# Changing a minibinder against YdaF

The target is the putative ribosomal N-acetyltransferase YdaF from Streptococcus.

Target sequence: MTRAELPERLETERLVLRVRTVADVVDIFDYASRPEVSYPAGFHPVKSLEDEIYYLEHILPERNEKNNLPAGYGIVVKGTDKVIGSVDFPRRHEDDVLEIGYILHLDHWGLGYVPEAARTLIDLAFKELDLHKIELTCFGYNLQSQRVAEKLGFTLEARIRDRKDAQGNRCDDLRYGLLKSEWEVI

Starting binder sequence: NREATDRFTRLAAENESLLEFVKFLFNQVQAAEATGDEEYAEEMRALAKEMFREYLEIERQLEEAARQ

The two are predicted to dock like this:
Amino acid sequence: MTRAELPERLETERLVLRVRTVADVVDIFDYASRPEVSYPAGFHPVKSLEDEIYYLEHILPERNEKNNLPAGYGIVVKGTDKVIGSVDFPRRHEDDVLEIGYILHLDHWGLGYVPEAARTLIDLAFKELDLHKIELTCFGYNLQSQRVAEKLGFTLEARIRDRKDAQGNRCDDLRYGLLKSEWEVI
Amino acid sequence: NREATDRFTRLAAENESLLEFVKFLFNQVQAAEATGDEEYAEEMRALAKEMFREYLEIERQLEEAARQ
Repeated sequence: MTRAELPERLETERLVLRVRTVADVVDIFDYASRPEVSYPAGFHPVKSLEDEIYYLEHILPERNEKNNLPAGYGIVVKGTDKVIGSVDFPRRHEDDVLEIGYILHLDHWGLGYVPEAARTLIDLAFKELDLHKIELTCFGYNLQSQRVAEKLGFTLEARIRDRKDAQGNRCDDLRYGLLKSEWEVI
Repeated sequence: NREATDRFTRLAAENESLLEFVKFLFNQVQAAEATGDEEYAEEMRALAKEMFREYLEIERQLEEAARQ
């Protein structure tokens, strides 16, 4: 029994974190089709509702199965039924090292939702998945994500100069790390 | 059974039209946002979400019927 398993639902002070289904596709498309959201997160804007349905039904489950990744979470503000973003582990770097990723609808930026969601997932992941380290990657122009990494106590480990983003534009690739021992001190 | 198959085919085609209507509504959302008409954009988004829920329910019925 070696599969990574986390609960289907978590709660924070203001948020519900829950597994996304095709019922959420309209909400997801509303933010994932926007270049201002997708490109900093490292992907092309989703072009159609069908593409998002296919992603949720096939691409995401197959990726998680192949790489032994836990299911990701949609971010929902308590008292609503609207998915406004996600927090998940899109990549496994080693048996005990996962990369965290997140995305948020631009109308909800600046309210501390991403740090709140990520802190809860990180705490759970260190406790339940036996991780040694969590990594985070963002582009040099993505100041919001850099601030999130700093607020969560990540250490900048590398700046890889002059890489390409999904649009083909040159930008730095920042690599952050957070050790379990660093998390537990706080 | 021919009658069941014909009804299945018609329902499937109608559900494809429903999905196209959802796409149309979302195009209306994007157009309204581009002109700053946020109230209309939210109305169309809510309708798109409701119609998509109906689309998914009919898809479930079609899938169940196909297994039988």

All structures here, and every gain, loss or tie, are computed estimates rather than measurements.

## Design 1: L56F

How does phenylalanine fare in place of the binder's Leu56, in helix 2?

Result: It scores below the starting design. Leu56 rests against the target's Val22 and Ala23, whereas Phe56 leaves the binder without a reliable pose. The ring may be too bulky here.

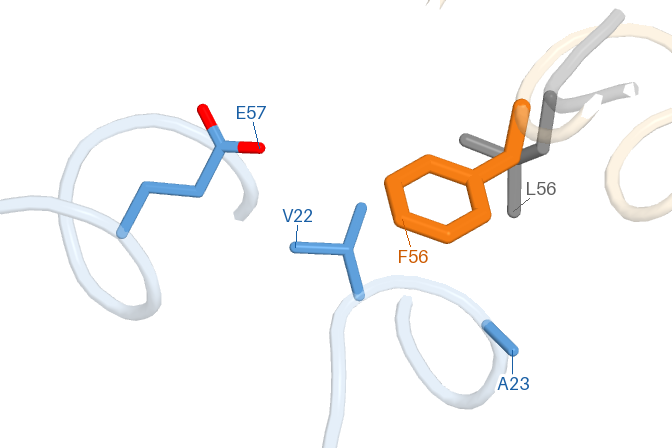
L56F beside the target's Val22, Ala23 and Glu57, with the old side chain gray, the new one orange and target residues blue. Each close-up shows one of several predicted models, with close polar atoms joined by dashes; the text follows the consensus of the predictions, so the two can differ.

## Design 2: K23S and K49M

What happens when the binder's Lys23, in helix 1, becomes serine and Lys49, in helix 2, becomes methionine?

Result: Predicted affinity falls. Lys23 forms a salt bridge with the target's Glu50, while Lys49 bridges to Asp27 and Asp81 and hydrogen-bonds to the Asp81 backbone. Neither replacement is charged, and no dependable pose emerges. Their separate effects are unknown.

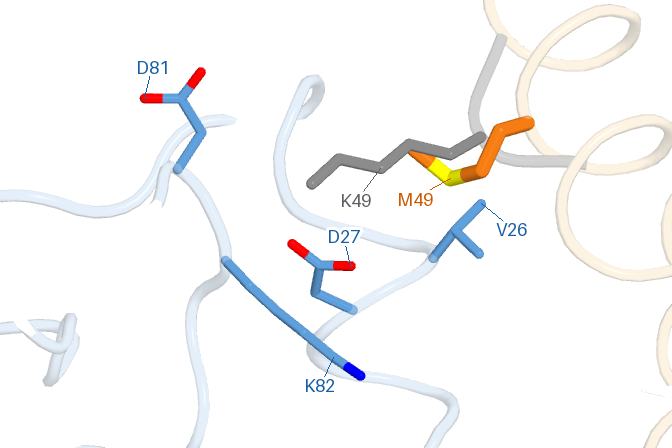
K49M with the target's Val26, Asp27, Asp81 and Lys82.

## Design 3: K23L

How does leucine at binder position 23 compare?

Result: It ranks lower than the start. Leucine cannot reproduce the lysine's salt bridge to the target's Glu50, which may explain why the binder's placement becomes uncertain.

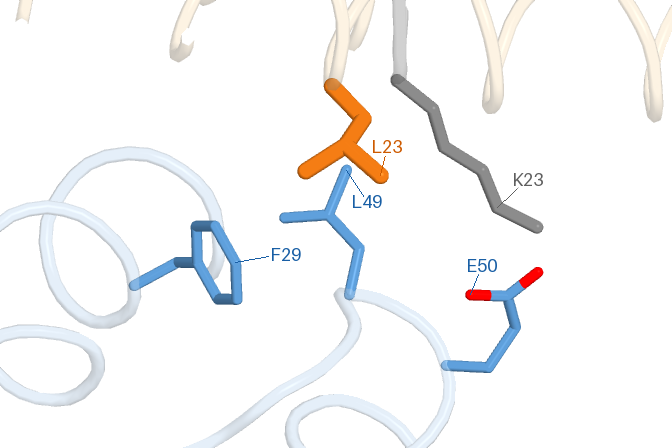
K23L with the target's Phe29, Leu49 and Glu50.

## Design 4: K23Y

What about tyrosine at the same position?

Result: The change is predicted to be tolerated, and the start remains the best design so far. The binder sits differently, with Tyr23 against the target's Tyr55 and Arg63. These new contacts may offset the lost Glu50 salt bridge.

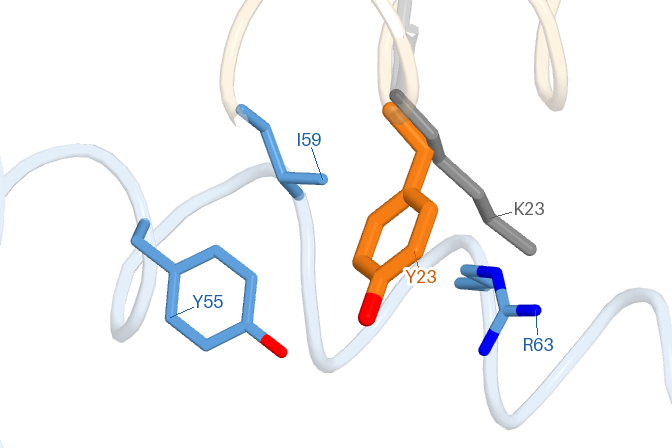
K23Y with the target's Tyr55, Ile59 and Arg63, the old binder overlaid on the new pose.

## Design 5: K49Y

What does tyrosine do in place of the binder's Lys49?

Result: It scores about level with the start and is not kept. Tyr49 trades the lysine's links to the target's Asp27 and Asp81 for packing against Glu50 and Ile53. The pose differs, so a similar rank need not mean a similar interface.

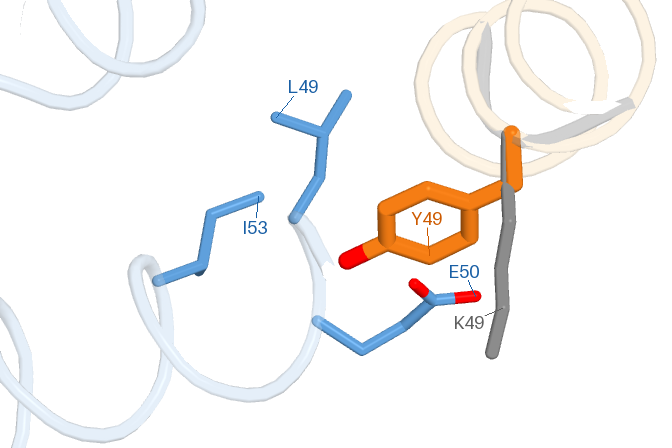
K49Y with the target's Leu49, Glu50 and Ile53, the old binder overlaid on the new pose.

## Design 6: E33K and A46L

How does the binder fare with lysine for Glu33, in helix 1, and leucine for Ala46, in helix 2?

Result: The pair is superior by the score, and both changes carry forward. Glu33 pairs with the target's Arg34 but lies near the like-charged Asp30. Lys33 reverses this, bridging to Asp30 while approaching the positive Arg34 and Lys82. Leu46 just grazes the target's Asp81, where Ala46 has no lasting contact.

The binder's Gln30 also gains a hydrogen bond to Asp30, and its Arg45 switches from Asp30 to Asp27 and Asp81, moving away from Arg34. Better charge pairing plausibly helps, but neither change can be credited alone.

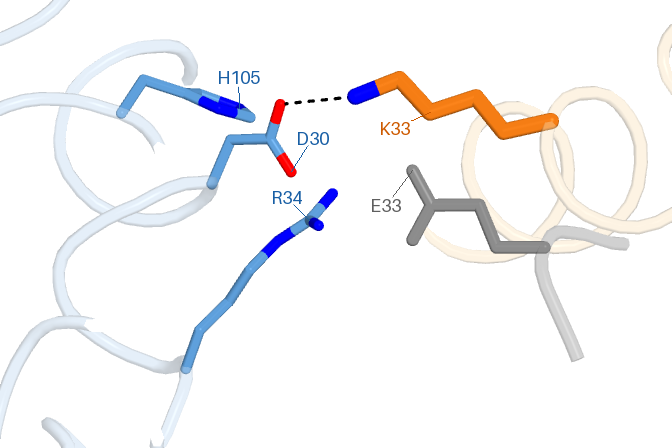
E33K with the target's Asp30, Arg34 and His105.

## Design 7: F26H

What follows when histidine replaces the binder's Phe26, in helix 1?

Result: The design is inferior by the score to the best design so far. Both rings lie against the target's Phe29 and Asp30, so the contacts alone do not explain it. The smaller, more polar histidine may suit Phe29 less well.

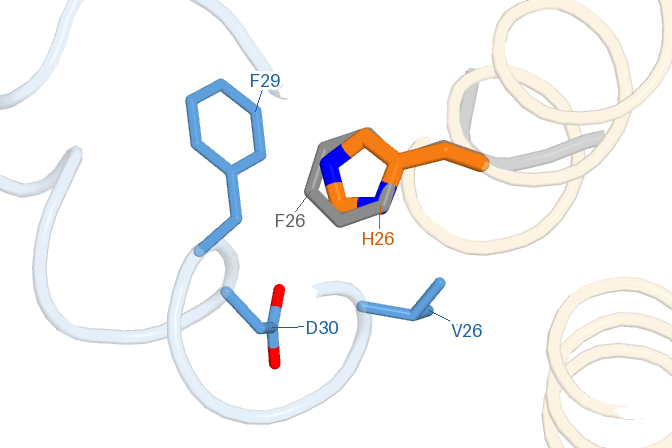
F26H with the target's Val26, Phe29 and Asp30.

## Design 8: R45P and A48Y

What is the effect of proline for Arg45 and tyrosine for Ala48, both in the binder's helix 2?

Result: Predicted affinity falls sharply, and no credible pose is found. Proline removes the arginine's salt bridges to the target's Asp27 and Asp81 and may disrupt the helix. Tyrosine adds bulk where alanine only brushes the target's Val26. Either or both could be responsible.

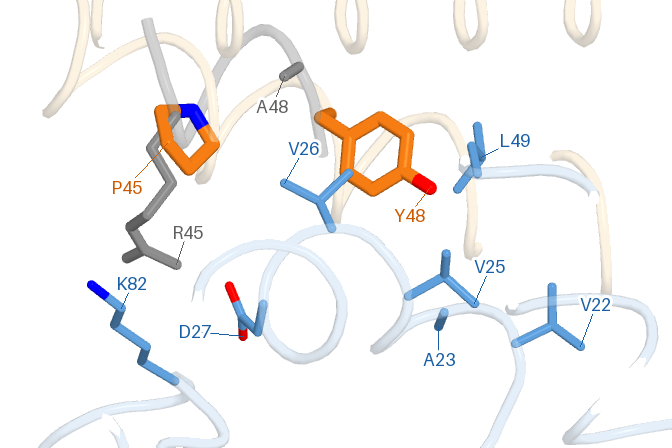
R45P and A48Y with target residues including Val26, Asp27 and Lys82.

## Design 9: A48V

How does valine do at binder position 48?

Result: It ranks about the same and is not kept. Val48 packs more fully against the target's Val26, and the binder's Phe26 gains contact with Val26 and Leu49. However, binder Leu19 loses the target's Glu50, and Gln30 loses its hydrogen bond. Gains and losses may cancel.

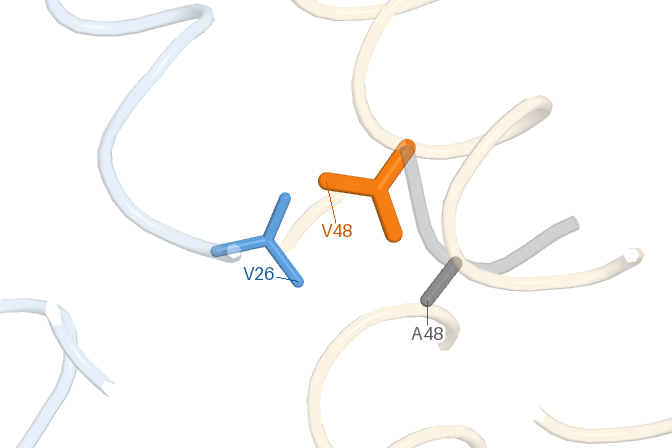
A48V with the target's Val26.

## Design 10: L19K

What happens with lysine in place of the binder's Leu19, in helix 1?

Result: The change is predicted to be severely damaging. Leu19 leans on the target's Glu50, and although lysine could in principle pair with that acid, the binder finds no settled pose. Nonpolar packing seems to matter more here than opposite charge.

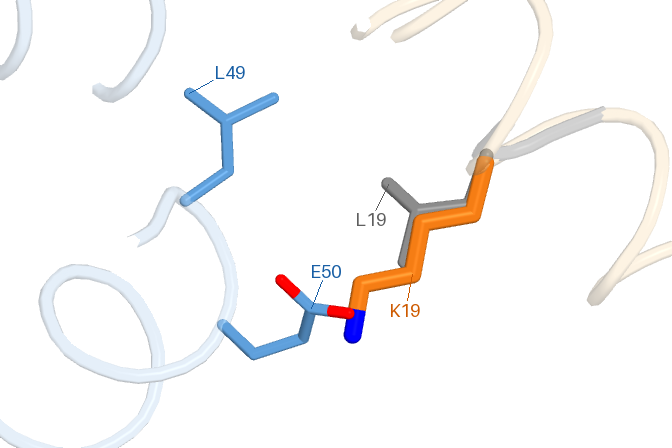
L19K with the target's Leu49 and Glu50, the variant overlaid on the earlier design's pose.

## Design 11: A48K

How does lysine fare at binder position 48?

Result: It scores far below the best design so far. Alanine's light touch on the target's Val26 gives way to an uncertain pose. A long, charged side chain probably fits poorly where the small, nonpolar alanine and valine are accepted.

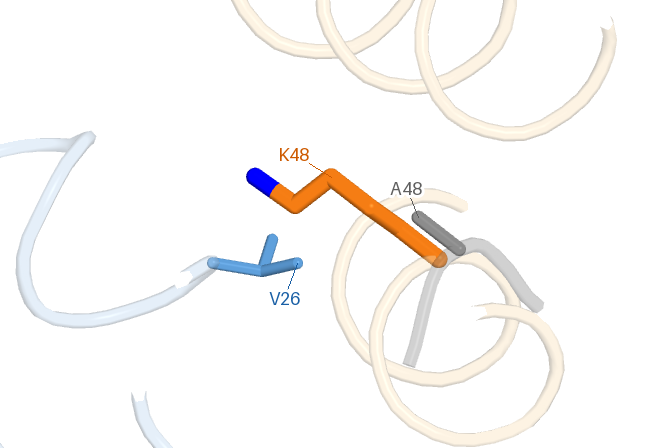
A48K with the target's Val26.

## Design 12: Q30A

What if the binder's Gln30, in helix 1, is shortened to alanine?

Result: The design ranks much lower. Alanine cannot make the glutamine's hydrogen bond to the target's Asp30, and no reliable pose remains. That bond may not be the whole explanation, since A48V loses it without penalty.

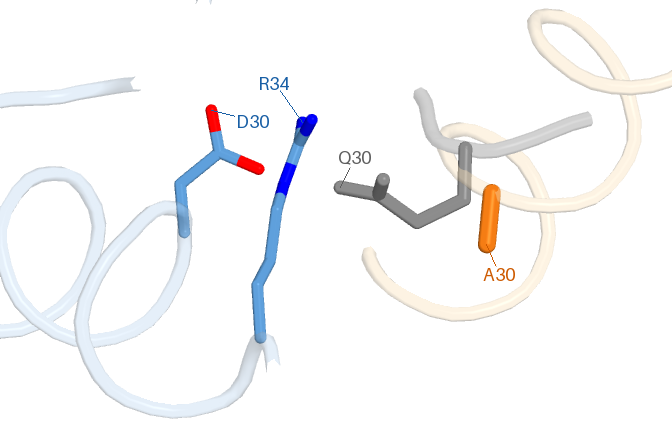
Q30A with the target's Asp30 and Arg34.

## Design 13: Y40R

What does arginine do in place of the binder's Tyr40, in helix 2?

Result: Predicted affinity rises, making this the best design so far. Neither side chain touches the target consistently, although the binder's Lys33 gains a salt bridge to the target's Asp107. Any benefit seems indirect, perhaps from added positive charge facing an acidic site.

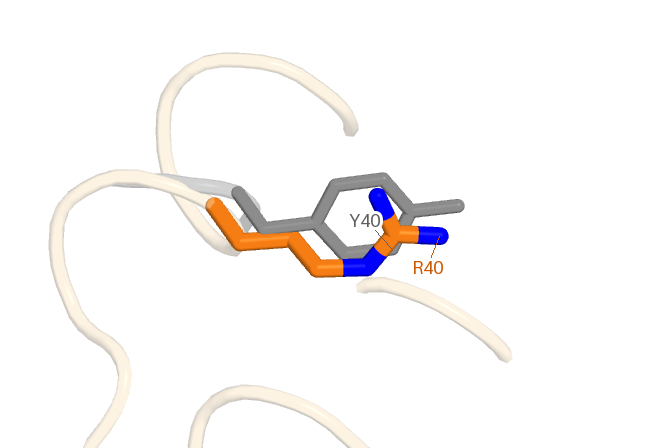
Y40R, with no target residue near enough to be drawn.

## Design 14: R45L

How does leucine compare with the binder's Arg45?

Result: It ranks lower. Arg45 bridges to the target's Asp27 and Asp81 and lies against Lys82, whereas Leu45 only skims Ile53 in a different pose. Those salt bridges probably help position the binder, despite the like charge of Lys82.

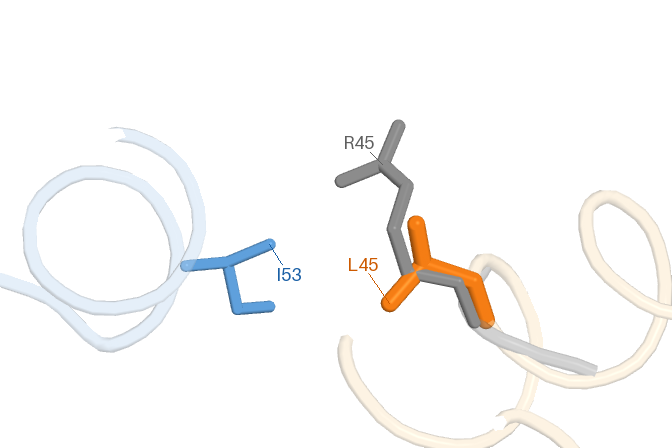
R45L with the target's Ile53, the old binder overlaid on the new pose.

## Design 15: F52L

What is the effect of leucine for the binder's Phe52, in helix 2?

Result: The change is predicted to be advantageous and is kept. Leu52 retains the target's Val25 and Val26 but gives up Ile53. The binder's Ala48 now packs against Val26, while Lys33 loses its bridge to Asp107. The smaller side chain may let the helix settle closer to the valines.

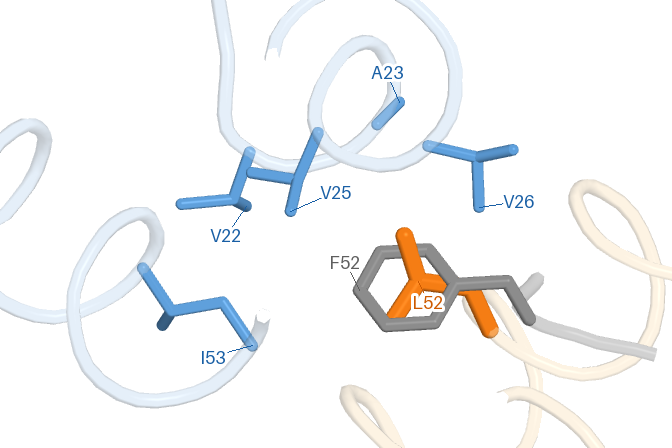
F52L with the target's Val22, Ala23, Val25, Val26 and Ile53.

## Design 16: A48P and L52F

What happens when binder position 48 becomes proline and position 52 returns to phenylalanine?

Result: The pair is far inferior by the score. The pose shifts: Pro48 moves from the target's Val26 to Ala23, and Phe52 leaves Val25 and Val26 for Thr21 and Ala23. The binder's Arg45 also loses Asp81. Proline may distort the helix, but its effect is not isolated from that of the returning ring.

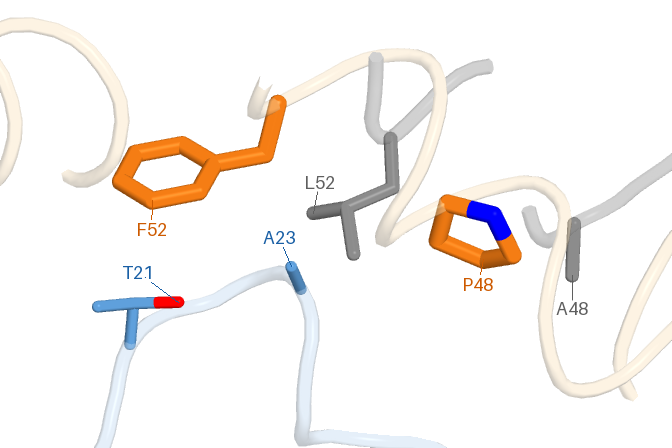
A48P and L52F with the target's Thr21 and Ala23, the old binder overlaid on the new pose.

## Design 17: L56D

How does aspartate fare in place of the binder's Leu56?

Result: It scores above the best design so far and is kept. Asp56 maintains contact with the target's Val22 but lies near the like-charged Glu57. The binder's Lys23 gains packing against the target's Leu49, and Phe26 against Val26, while binder Lys49 loses its salt bridge to Asp81. The contacts do not clearly explain the gain, though a preference for compact side chains would also fit L56F.

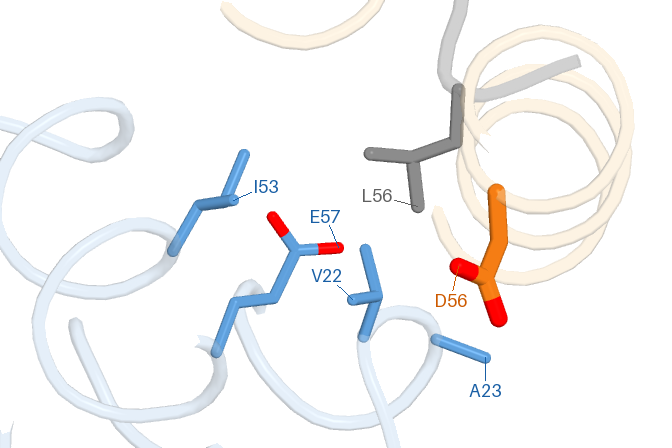
L56D with the target's Val22, Ala23, Ile53 and Glu57.

## The best design

Design 17 is the best overall, ranking far above the start with a confidently predicted interface. It carries E33K, Y40R, A46L, F52L and L56D.

Final binder sequence: NREATDRFTRLAAENESLLEFVKFLFNQVQAAKATGDEERAEEMRLLAKEMLREYDEIERQLEEAARQ

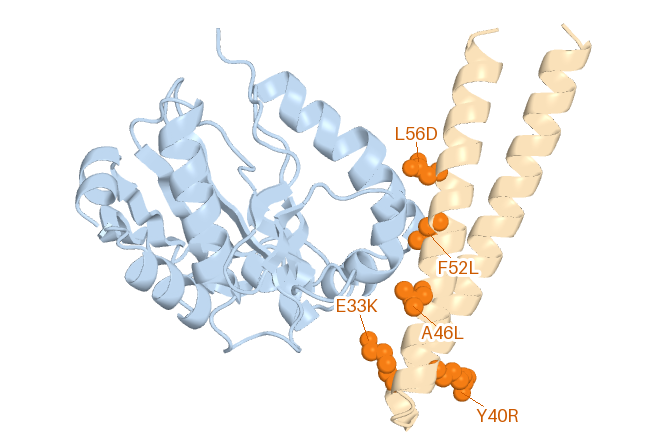
The whole final complex, with the target pale blue, the binder pale orange and side chains that differ from the start as orange spheres.

## What this target wants

The predictions favor nonpolar packing on the target's Val22, Ala23, Val25, Val26 and Phe29. On the binder, that means phenylalanine at 26, leucine at 52 and a small nonpolar residue at 48, with a compact side chain at 56. Leucine at 19 is favored over lysine against the target's Glu50.

Around this patch, they favor positive or hydrogen-bonding partners for the target's acids: Lys23 for Glu50, Gln30 and Lys33 for Asp30, Arg45 for Asp27 and Asp81, and Lys49 for Asp24 and Asp27. Lys33 is supported only together with Leu46, and Arg40 helps without steady contact.

The predictions argue against leucine at binder positions 23 or 45, histidine at 26, alanine at 30, lysine at 19 or 48, and phenylalanine at 56. Proline in helix 2 also looks risky, though it appears only alongside other changes.